Scientist: The target is acyl carrier protein from Syntrophus aciditrophicus: MTLEEKIIEIIVDQLEVTAEECVPEASFINDLGADSLDLAELLLEMEDTFDVEISTEDLKKIRKIQDVIDYLKVRNVTWD

The starting antibody Fv, numbered sequentially along each chain, is: VH: QVQLQESGPGLVKPSQTLSLTCSFSGFTGNPENLIFGWIRQPSGKGLEWLAYIIDPDNTFYNPSLKSRLTISKDTSKNQVSLKITSVTAADTAVYFCARIERHSFAYWGQGTLVTVSS VL: DIQMTQSTSSLSASVGDRVTITCRASQRIGNSLAWYQQKPGKAVKLLIYYTSRLQSGVPSRFSGSGSGTDYTLTISSLQQEDFATYFCQQYSNNLFTFGQGTKLEIK

Folding the sequences together gives this model.
């Protein structure tokens, strides 16, 4: 499975949404129904799964699906 | 291994402030993103959630106790702290810290007994 | 404020029994429910999160189910090590509320 597919799989599991809802422009809070704890837990799962550190400052910049994808790609994270 | 260890005063007099510390280890990644909570259990009774902290701007408290509680996290020391002001005998309990994952208390410390007595 | 009720405070059972522990929410909580096991002298252990998902390392004889306001923890074949107190906990708002606990004792 691709990096994007793995990211979406995690989001679907953590937020109890459908893969169809996980379009690149979907906002975690406004479109996917996440609260502050959901966001914090999601990003912890991303750190664990992809073996990366996400700074508190960078966390504030992550608001939608594409932001997570871009963040991990800039850090050369791969999945396969 | 995820590890959590509570430290507290053991005995506190009424009207004083109870201060608790939890040392945590066994994590990967950025400790500032770890989420912690405090739970207590009076002898022979159930569990009562007290507070959780995501970061200094995102702290959440049990509404029945909110005016007396302060939770903080110091990642430079790998510690989470809880203060309870103006304690009474009703605050006598075993106090647990826990790491939160998936809105659940995934890993717990062993607890520390605090007795509030004259 | 959401209240969680475990109407049975104590339950007696024998090794090999199928045991069901119930928990009721004062309002709908969806799937936002967890189950915990507490034994004297040991750290509390998460068993089930999100109503039915088994925490890593928990034996498959444990299962959770429910919806709306009524939830159950089931132990399909009780083992000696399963005698403990069991708590439910809701998290459907930014608060956490525990049930009073159900103590499971050897008959």
């Amino acid at each position: 499975m691709t990096l994007e597919e793995k990211i979406i799989e995690i989001i679907v599991d953590q937020l109890e949404v459908t893969a169809e809802e996980c379009v690149p422009e979907a906002s975690f809070i406004n479109d996917l129904g996440a609260d502050s704890l959901d966001l914090a837990e999601l990003l912890l799962e991303m750190e664990d799964t992809f073996d990366v550190e996400i700074s508190t400052e960078d966390l504030k910049k992550i608001r939608k699906i594409q932001d997570v994808i871009d963040y991990l790609k800039v850090r050369n994270v791969t999945w396969d | 291994q995820v590890q959590l260890q509570e430290s507290g005063p053991g005995l506190v007099k009424p009207s004083q402030t109870l201060s608790l510390t939890c040392s945590f280890s066994g994590f990967t990644g950025n400790p500032e993103n770890l989420i912690f909570g405090w739970i207590r259990q009076p002898s022979g009774k159930g569990l009562e959630w007290l507070a959780y902290i995501i970061d200094p701007d995102n702290t959440f408290y049990n509404p029945s106790l909110k005016s007396r509680l302060t939770i903080s996290k110091d990642t430079s020391k790998n510690q989470v702290s809880l203060k309870i002001t103006s304690v009474t005998a009703a605050d006598t309990a075993v106090y647990f810290c826990a790491r939160i994952e998936r809105h659940s208390f995934a890993y717990w410390g062993q607890g520390t007994l605090v007795t509030v007595s004259s | 404020d959401i209240q969680m009720t475990q109407s049975t405070s104590s339950l007696s059972a024998s090794v090999g029994d199928r045991v069901t522990i119930t928990c009721r929410a004062s309002q709908r909580i969806g799937n936002s429910l967890a189950w915990y096991q507490q034994k004297p002298g040991k750290a509390v252990k998460l068993l089930i999160y999100y109503t039915s998902r088994l925490q890593s390392g928990v034996p498959s004889r444990f299962s959770g189910s429910g919806s709306g306001t009524d939830y159950t923890l089931t132990i399909s074949s009780l083992q000696q090590e399963d005698f403990a107190t069991y708590f439910c906990q809701q998290y459907s708002n930014n608060l956490f509320t525990f049930g009073q606990g159900t103590k499971l004792e050897i008959k």

Colleague: All structures and binding outcomes here are computed, not measured.

Scientist: Does mutating heavy-chain glycine 29 to arginine compromise binding relative to the start?

Colleague: No, it's a predicted improvement, and becomes the running best. In CDR-H1, glycine only grazes target Glu53. Arginine rests against target Glu47 and Asp51, hydrogen-bonding to the former's backbone and forming a salt bridge with the latter. A long, positive side chain seems to suit this acidic patch.

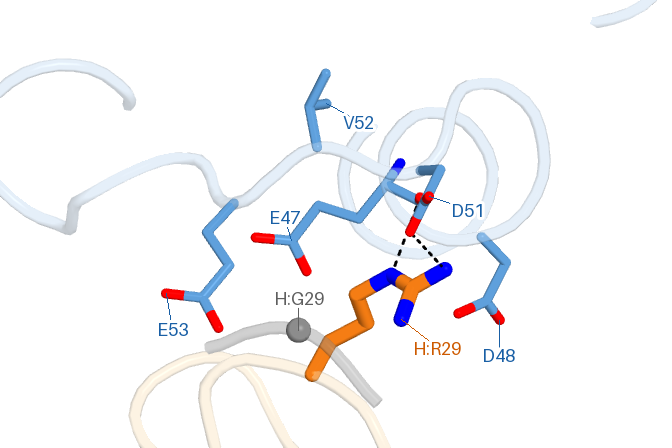
Heavy-chain glycine 29 (gray) to arginine (orange), with target residues including Glu47, Asp51 and Glu53 in blue. Throughout, dashed lines are the polar contacts of just the one model drawn; the discussion ignores those that don't recur across predictions.

Scientist: What happens with heavy-chain leucine 34 to alanine plus heavy-chain arginine 102 to serine?

Colleague: Binding likely goes down, so neither is kept. Position 34 skims target Leu44 either way. In CDR-H3, serine gives up arginine's salt bridge to target Glu45 and backbone hydrogen bond to Glu41. That may outweigh a new hydrogen bond from heavy-chain His103 to target Asp38, though this variant doesn't separate the mutations.

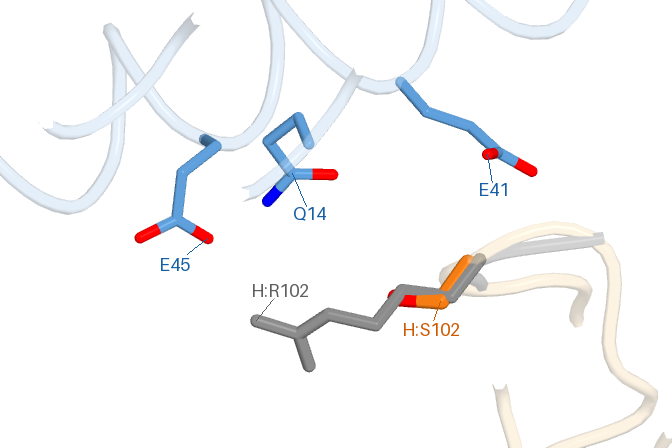
Heavy-chain arginine 102 to serine, with target Gln14, Glu41 and Glu45.

Scientist: What's the likely effect of heavy-chain arginine 29 to aspartate with heavy-chain glutamate 101 to aspartate?

Colleague: Likely a loss in binding, so the running best stands. Heavy-chain Asp29 touches target Leu44 but loses arginine's bonds and sits near target Asp48, where like charges probably repel. Either acid at 101 only brushes target Glu41.

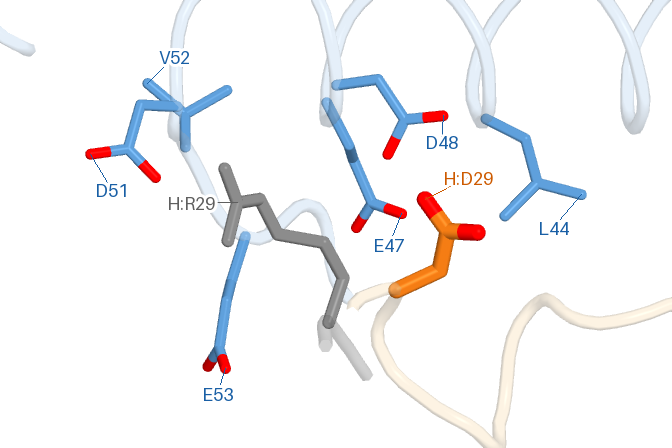
Heavy-chain arginine 29 to aspartate, with target Leu44, Glu47, Asp48 and Asp51.

Scientist: What would you expect from heavy-chain glutamate 101 to arginine together with light-chain tyrosine 50 to asparagine?

Colleague: Expect stronger binding, probably; both carry forward. Where glutamate hardly engaged, heavy-chain Arg101 forms salt bridges with target Glu41, Glu45 and Asp48 and lies against Leu44. The light-chain mutation, in CDR-L2, loses tyrosine's hydrogen bond and packing with target Glu16. Heavy-chain Arg29 also loses its packing against target Asp51, and heavy-chain His103 a hydrogen bond to target Glu41. The new bridges plausibly outweigh all this, but the gain belongs to the pair.

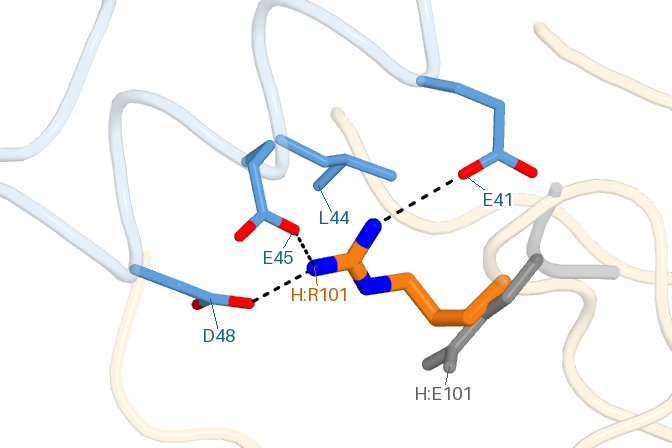
Heavy-chain glutamate 101 to arginine, with target Glu41, Leu44, Glu45 and Asp48.

Scientist: I'm deciding whether to order heavy-chain leucine 34 to alanine alone. Is it better or worse than the running best?

Colleague: Better; predicted binding improves, and alanine stays. Neither residue makes lasting contact with the target, so the contacts don't explain it. This points to serine as the problem in the earlier pair, although the background has since changed.

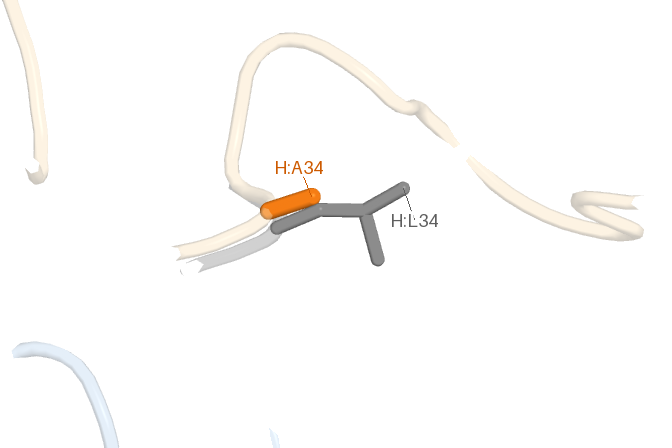
Heavy-chain leucine 34 to alanine, with no target residue close enough to draw.

Scientist: Does light-chain asparagine 31 to arginine compromise binding?

Colleague: No, it's predicted to match the running best, which stays unchanged. This CDR-L1 position goes from grazing target Glu16 to forming a salt bridge with it, so an added charge pair doesn't always pay.

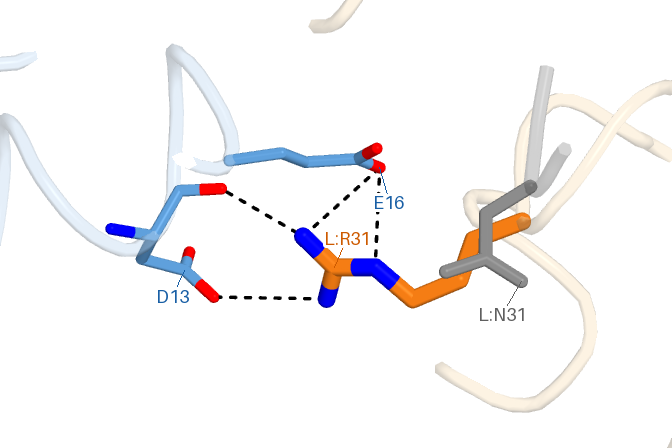
Light-chain asparagine 31 to arginine, with target Asp13 and Glu16.

Scientist: What happens to binding with heavy-chain arginine 101 to alanine?

Colleague: It likely goes down sharply, so arginine stays. Alanine scarcely reaches target Glu41, and the salt bridges and Leu44 packing vanish. Hydrogen bonds regained by heavy-chain Arg29 and His103 apparently can't compensate.

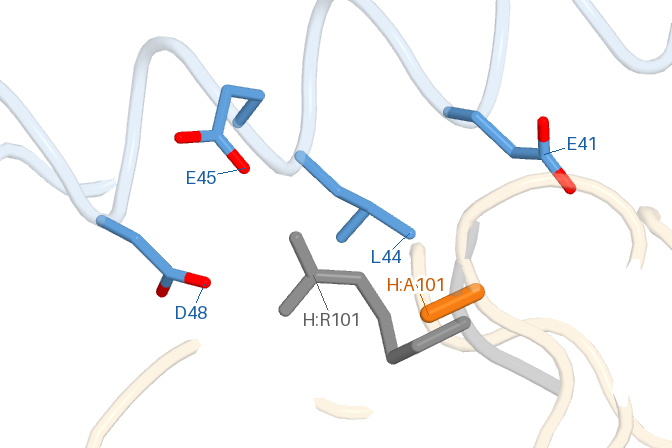
Heavy-chain arginine 101 to alanine, with target Glu41, Leu44, Glu45 and Asp48.

Scientist: What's the likely effect of heavy-chain arginine 101 to phenylalanine?

Colleague: Likely a large loss in binding, so it isn't kept. The uncharged ring merely skims target Glu41 and Glu45, and heavy-chain Arg29 stops resting on target Glu53. Bulk seems no substitute for arginine's salt bridges.

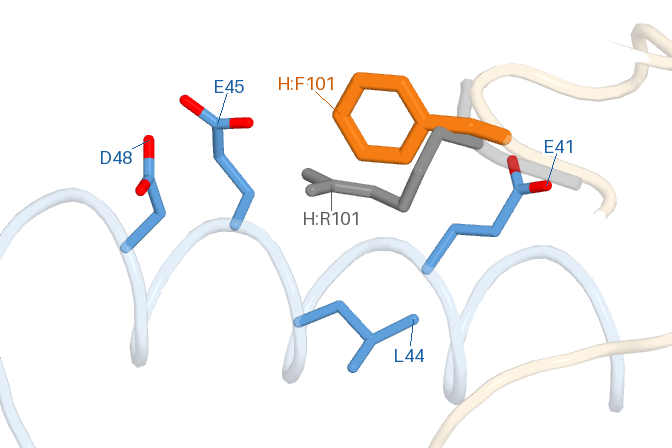
Heavy-chain arginine 101 to phenylalanine, with target Glu41, Leu44, Glu45 and Asp48.

Scientist: What would you expect from heavy-chain tyrosine 52 to leucine?

Colleague: Expect roughly unchanged binding; tyrosine stays. Both residues pack against target Leu37 from CDR-H2, although heavy-chain Ile54 loses its packing with target Ser36. Hydrophobic contact here apparently needs no aromatic ring.

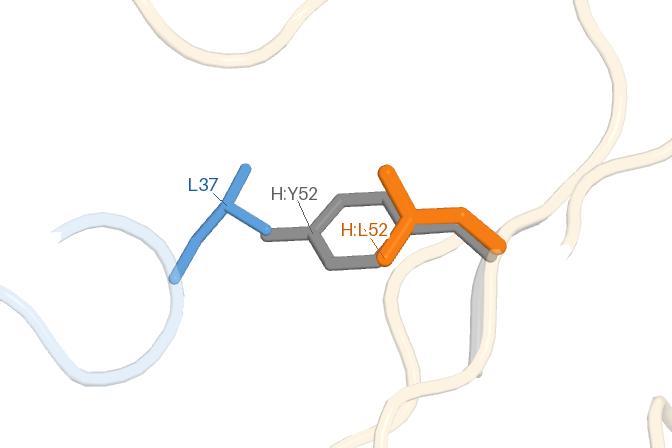
Heavy-chain tyrosine 52 to leucine, with target Leu37.

Scientist: I'm considering ordering heavy-chain arginine 99 to methionine with heavy-chain isoleucine 100 to arginine. Better or worse?

Colleague: Much worse; predicted binding drops steeply, and neither is kept. Methionine loses a faint contact with target Leu44. Unlike isoleucine, heavy-chain Arg100 packs against target Leu37 and Glu41 and forms a salt bridge with Glu41, while heavy-chain His103 gains a hydrogen bond to target Gln14's backbone. But heavy-chain Arg101 and Arg102 lose their bonds to Glu41. The new arginine may compete with its neighbours, or methionine may alter the loop.

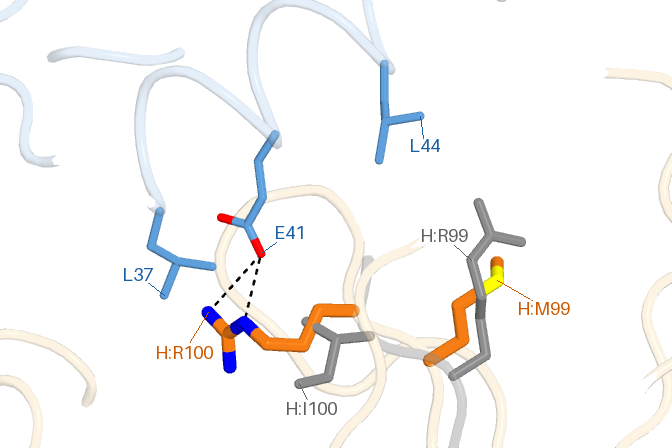
Heavy-chain arginine 99 to methionine and isoleucine 100 to arginine, with target Leu37, Glu41 and Leu44.

Scientist: Does heavy-chain arginine 101 to lysine compromise binding?

Colleague: Yes, severely in the prediction, so arginine remains. Lysine keeps the bridge to target Asp48 but loses Glu41, Glu45 and Leu44. Gains elsewhere, including contacts with target Thr56 and Asp35, don't rescue it. Positive charge alone seems insufficient: arginine's broad guanidinium group can probably span acids that lysine's compact amine cannot.

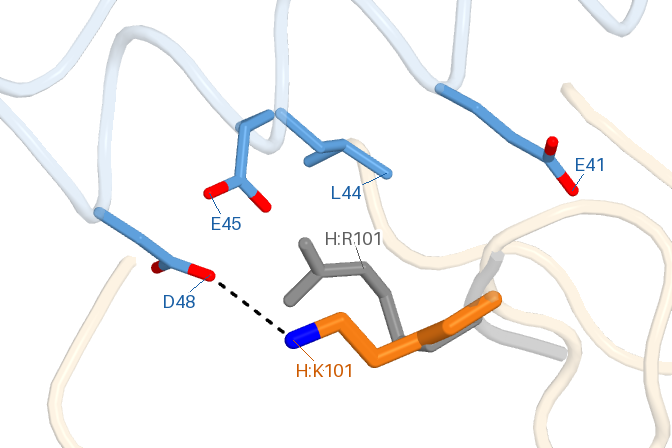
Heavy-chain arginine 101 to lysine, with target Glu41, Leu44, Glu45 and Asp48.

Scientist: What happens with light-chain asparagine 94 to glutamate?

Colleague: Binding likely stays put, and so does the running best. In CDR-L3, asparagine hydrogen-bonds to target Asp35. Glutamate instead presses against that acid and hydrogen-bonds to target Ser36's backbone. The new contacts and the charge repulsion may cancel.

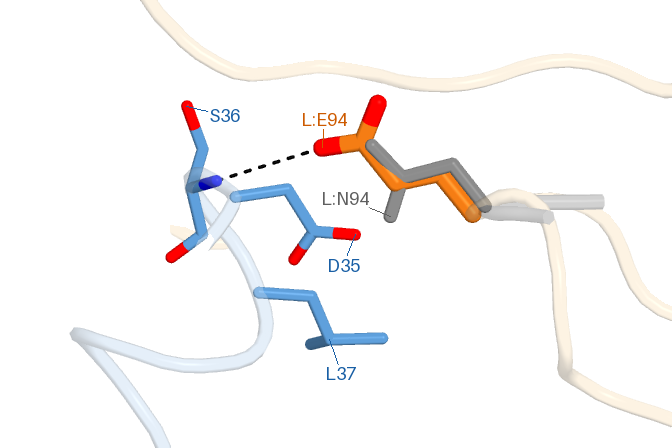
Light-chain asparagine 94 to glutamate, with target Asp35, Ser36 and Leu37.

Scientist: What's the likely effect of heavy-chain arginine 29 to asparagine?

Colleague: Likely a loss in binding, so arginine is retained. In the running best it bridges to target Asp48 and Asp51 and lies along Glu47 and Glu53. Shorter, neutral asparagine only brushes these, suggesting that reach and positive charge help here.

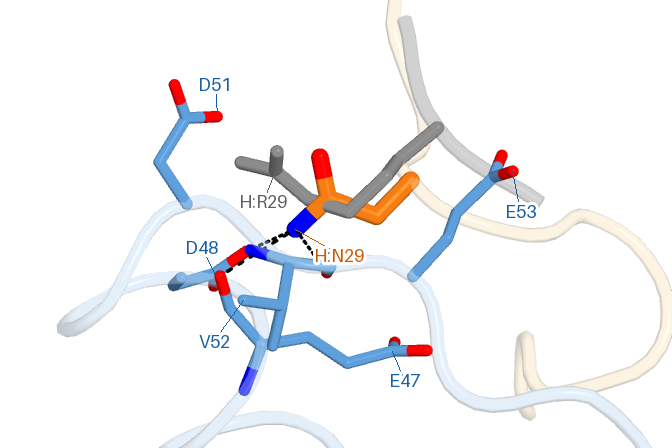
Heavy-chain arginine 29 to asparagine, with target Glu47, Asp48, Asp51 and Glu53.

Scientist: What would you expect from reverting heavy-chain arginine 101 to glutamate?

Colleague: Expect much weaker binding; the reversion is dropped. Glutamate loses arginine's bridges and hardly meets target Glu41. Other contacts shuffle: heavy-chain Arg102 gains a bridge to target Asp13, and heavy-chain His103 shifts a hydrogen bond from target Asp38 to Glu41. This isolates position 101, supporting arginine as the source of the earlier paired gain.

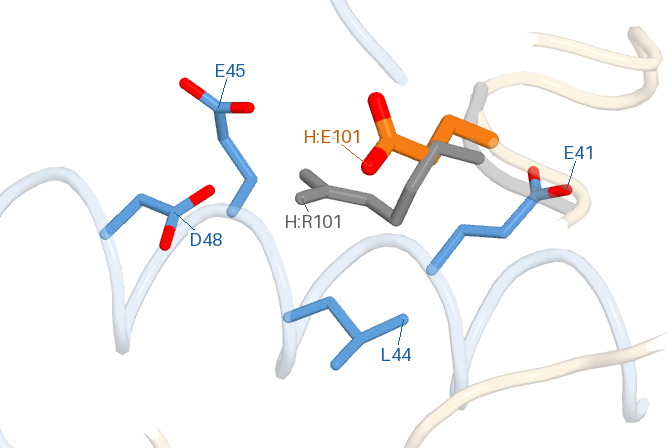
Heavy-chain arginine 101 to glutamate, with target Glu41, Leu44, Glu45 and Asp48.

Scientist: If I order heavy-chain glutamate 32 to serine, does it bind better or worse?

Colleague: Neither, it's predicted to be about the same, and isn't adopted. Both side chains only graze target Thr56, and new packing between heavy-chain Asn33 and target Leu59 brings no evident benefit.

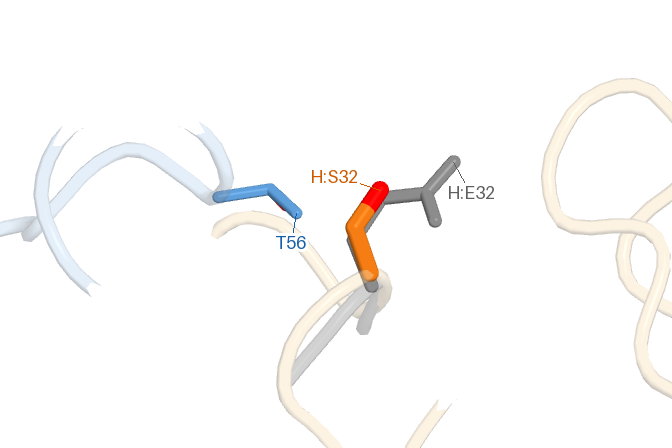
Heavy-chain glutamate 32 to serine, with target Thr56.

Scientist: Which design is best overall?

Colleague: The one combining heavy-chain glycine 29 to arginine, leucine 34 to alanine and glutamate 101 to arginine with light-chain tyrosine 50 to asparagine. It is predicted to bind far better than the start, with a confidently modelled interface: VH: QVQLQESGPGLVKPSQTLSLTCSFSGFTRNPENAIFGWIRQPSGKGLEWLAYIIDPDNTFYNPSLKSRLTISKDTSKNQVSLKITSVTAADTAVYFCARIRRHSFAYWGQGTLVTVSS VL: DIQMTQSTSSLSASVGDRVTITCRASQRIGNSLAWYQQKPGKAVKLLIYNTSRLQSGVPSRFSGSGSGTDYTLTISSLQQEDFATYFCQQYSNNLFTFGQGTKLEIK

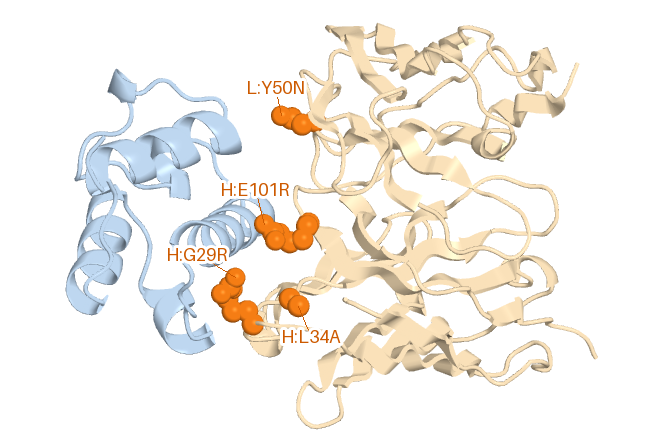
The final complex, with the target pale blue, the binder pale orange and side chains that differ from the start as orange spheres.

Scientist: What does this target want from a binder?

Colleague: The predictions favor well-placed arginines facing its acidic surface. Heavy-chain Arg101 stands out, spanning target Glu41, Glu45 and Asp48 along a helix, and even lysine can't replace it. Heavy-chain Arg29 extends the pairing to target Asp51.

Alongside them, heavy-chain Ile35, Tyr52 and Ile54 cover the hydrophobic patch around target Leu37 and Ala40, with leucine tolerated at 52. Heavy-chain Asn33, Asn58, Arg102 and His103 add polar bonds, as do light-chain Arg53 and Asn94. Alanine is favored over leucine at heavy-chain 34, for unclear reasons.

The predictions argue against short neutral or acidic residues at heavy-chain 29 and against replacing heavy-chain Arg101. Less certainly, since the evidence comes from paired mutations, they disfavor removing heavy-chain Arg102 or crowding target Glu41 with another arginine.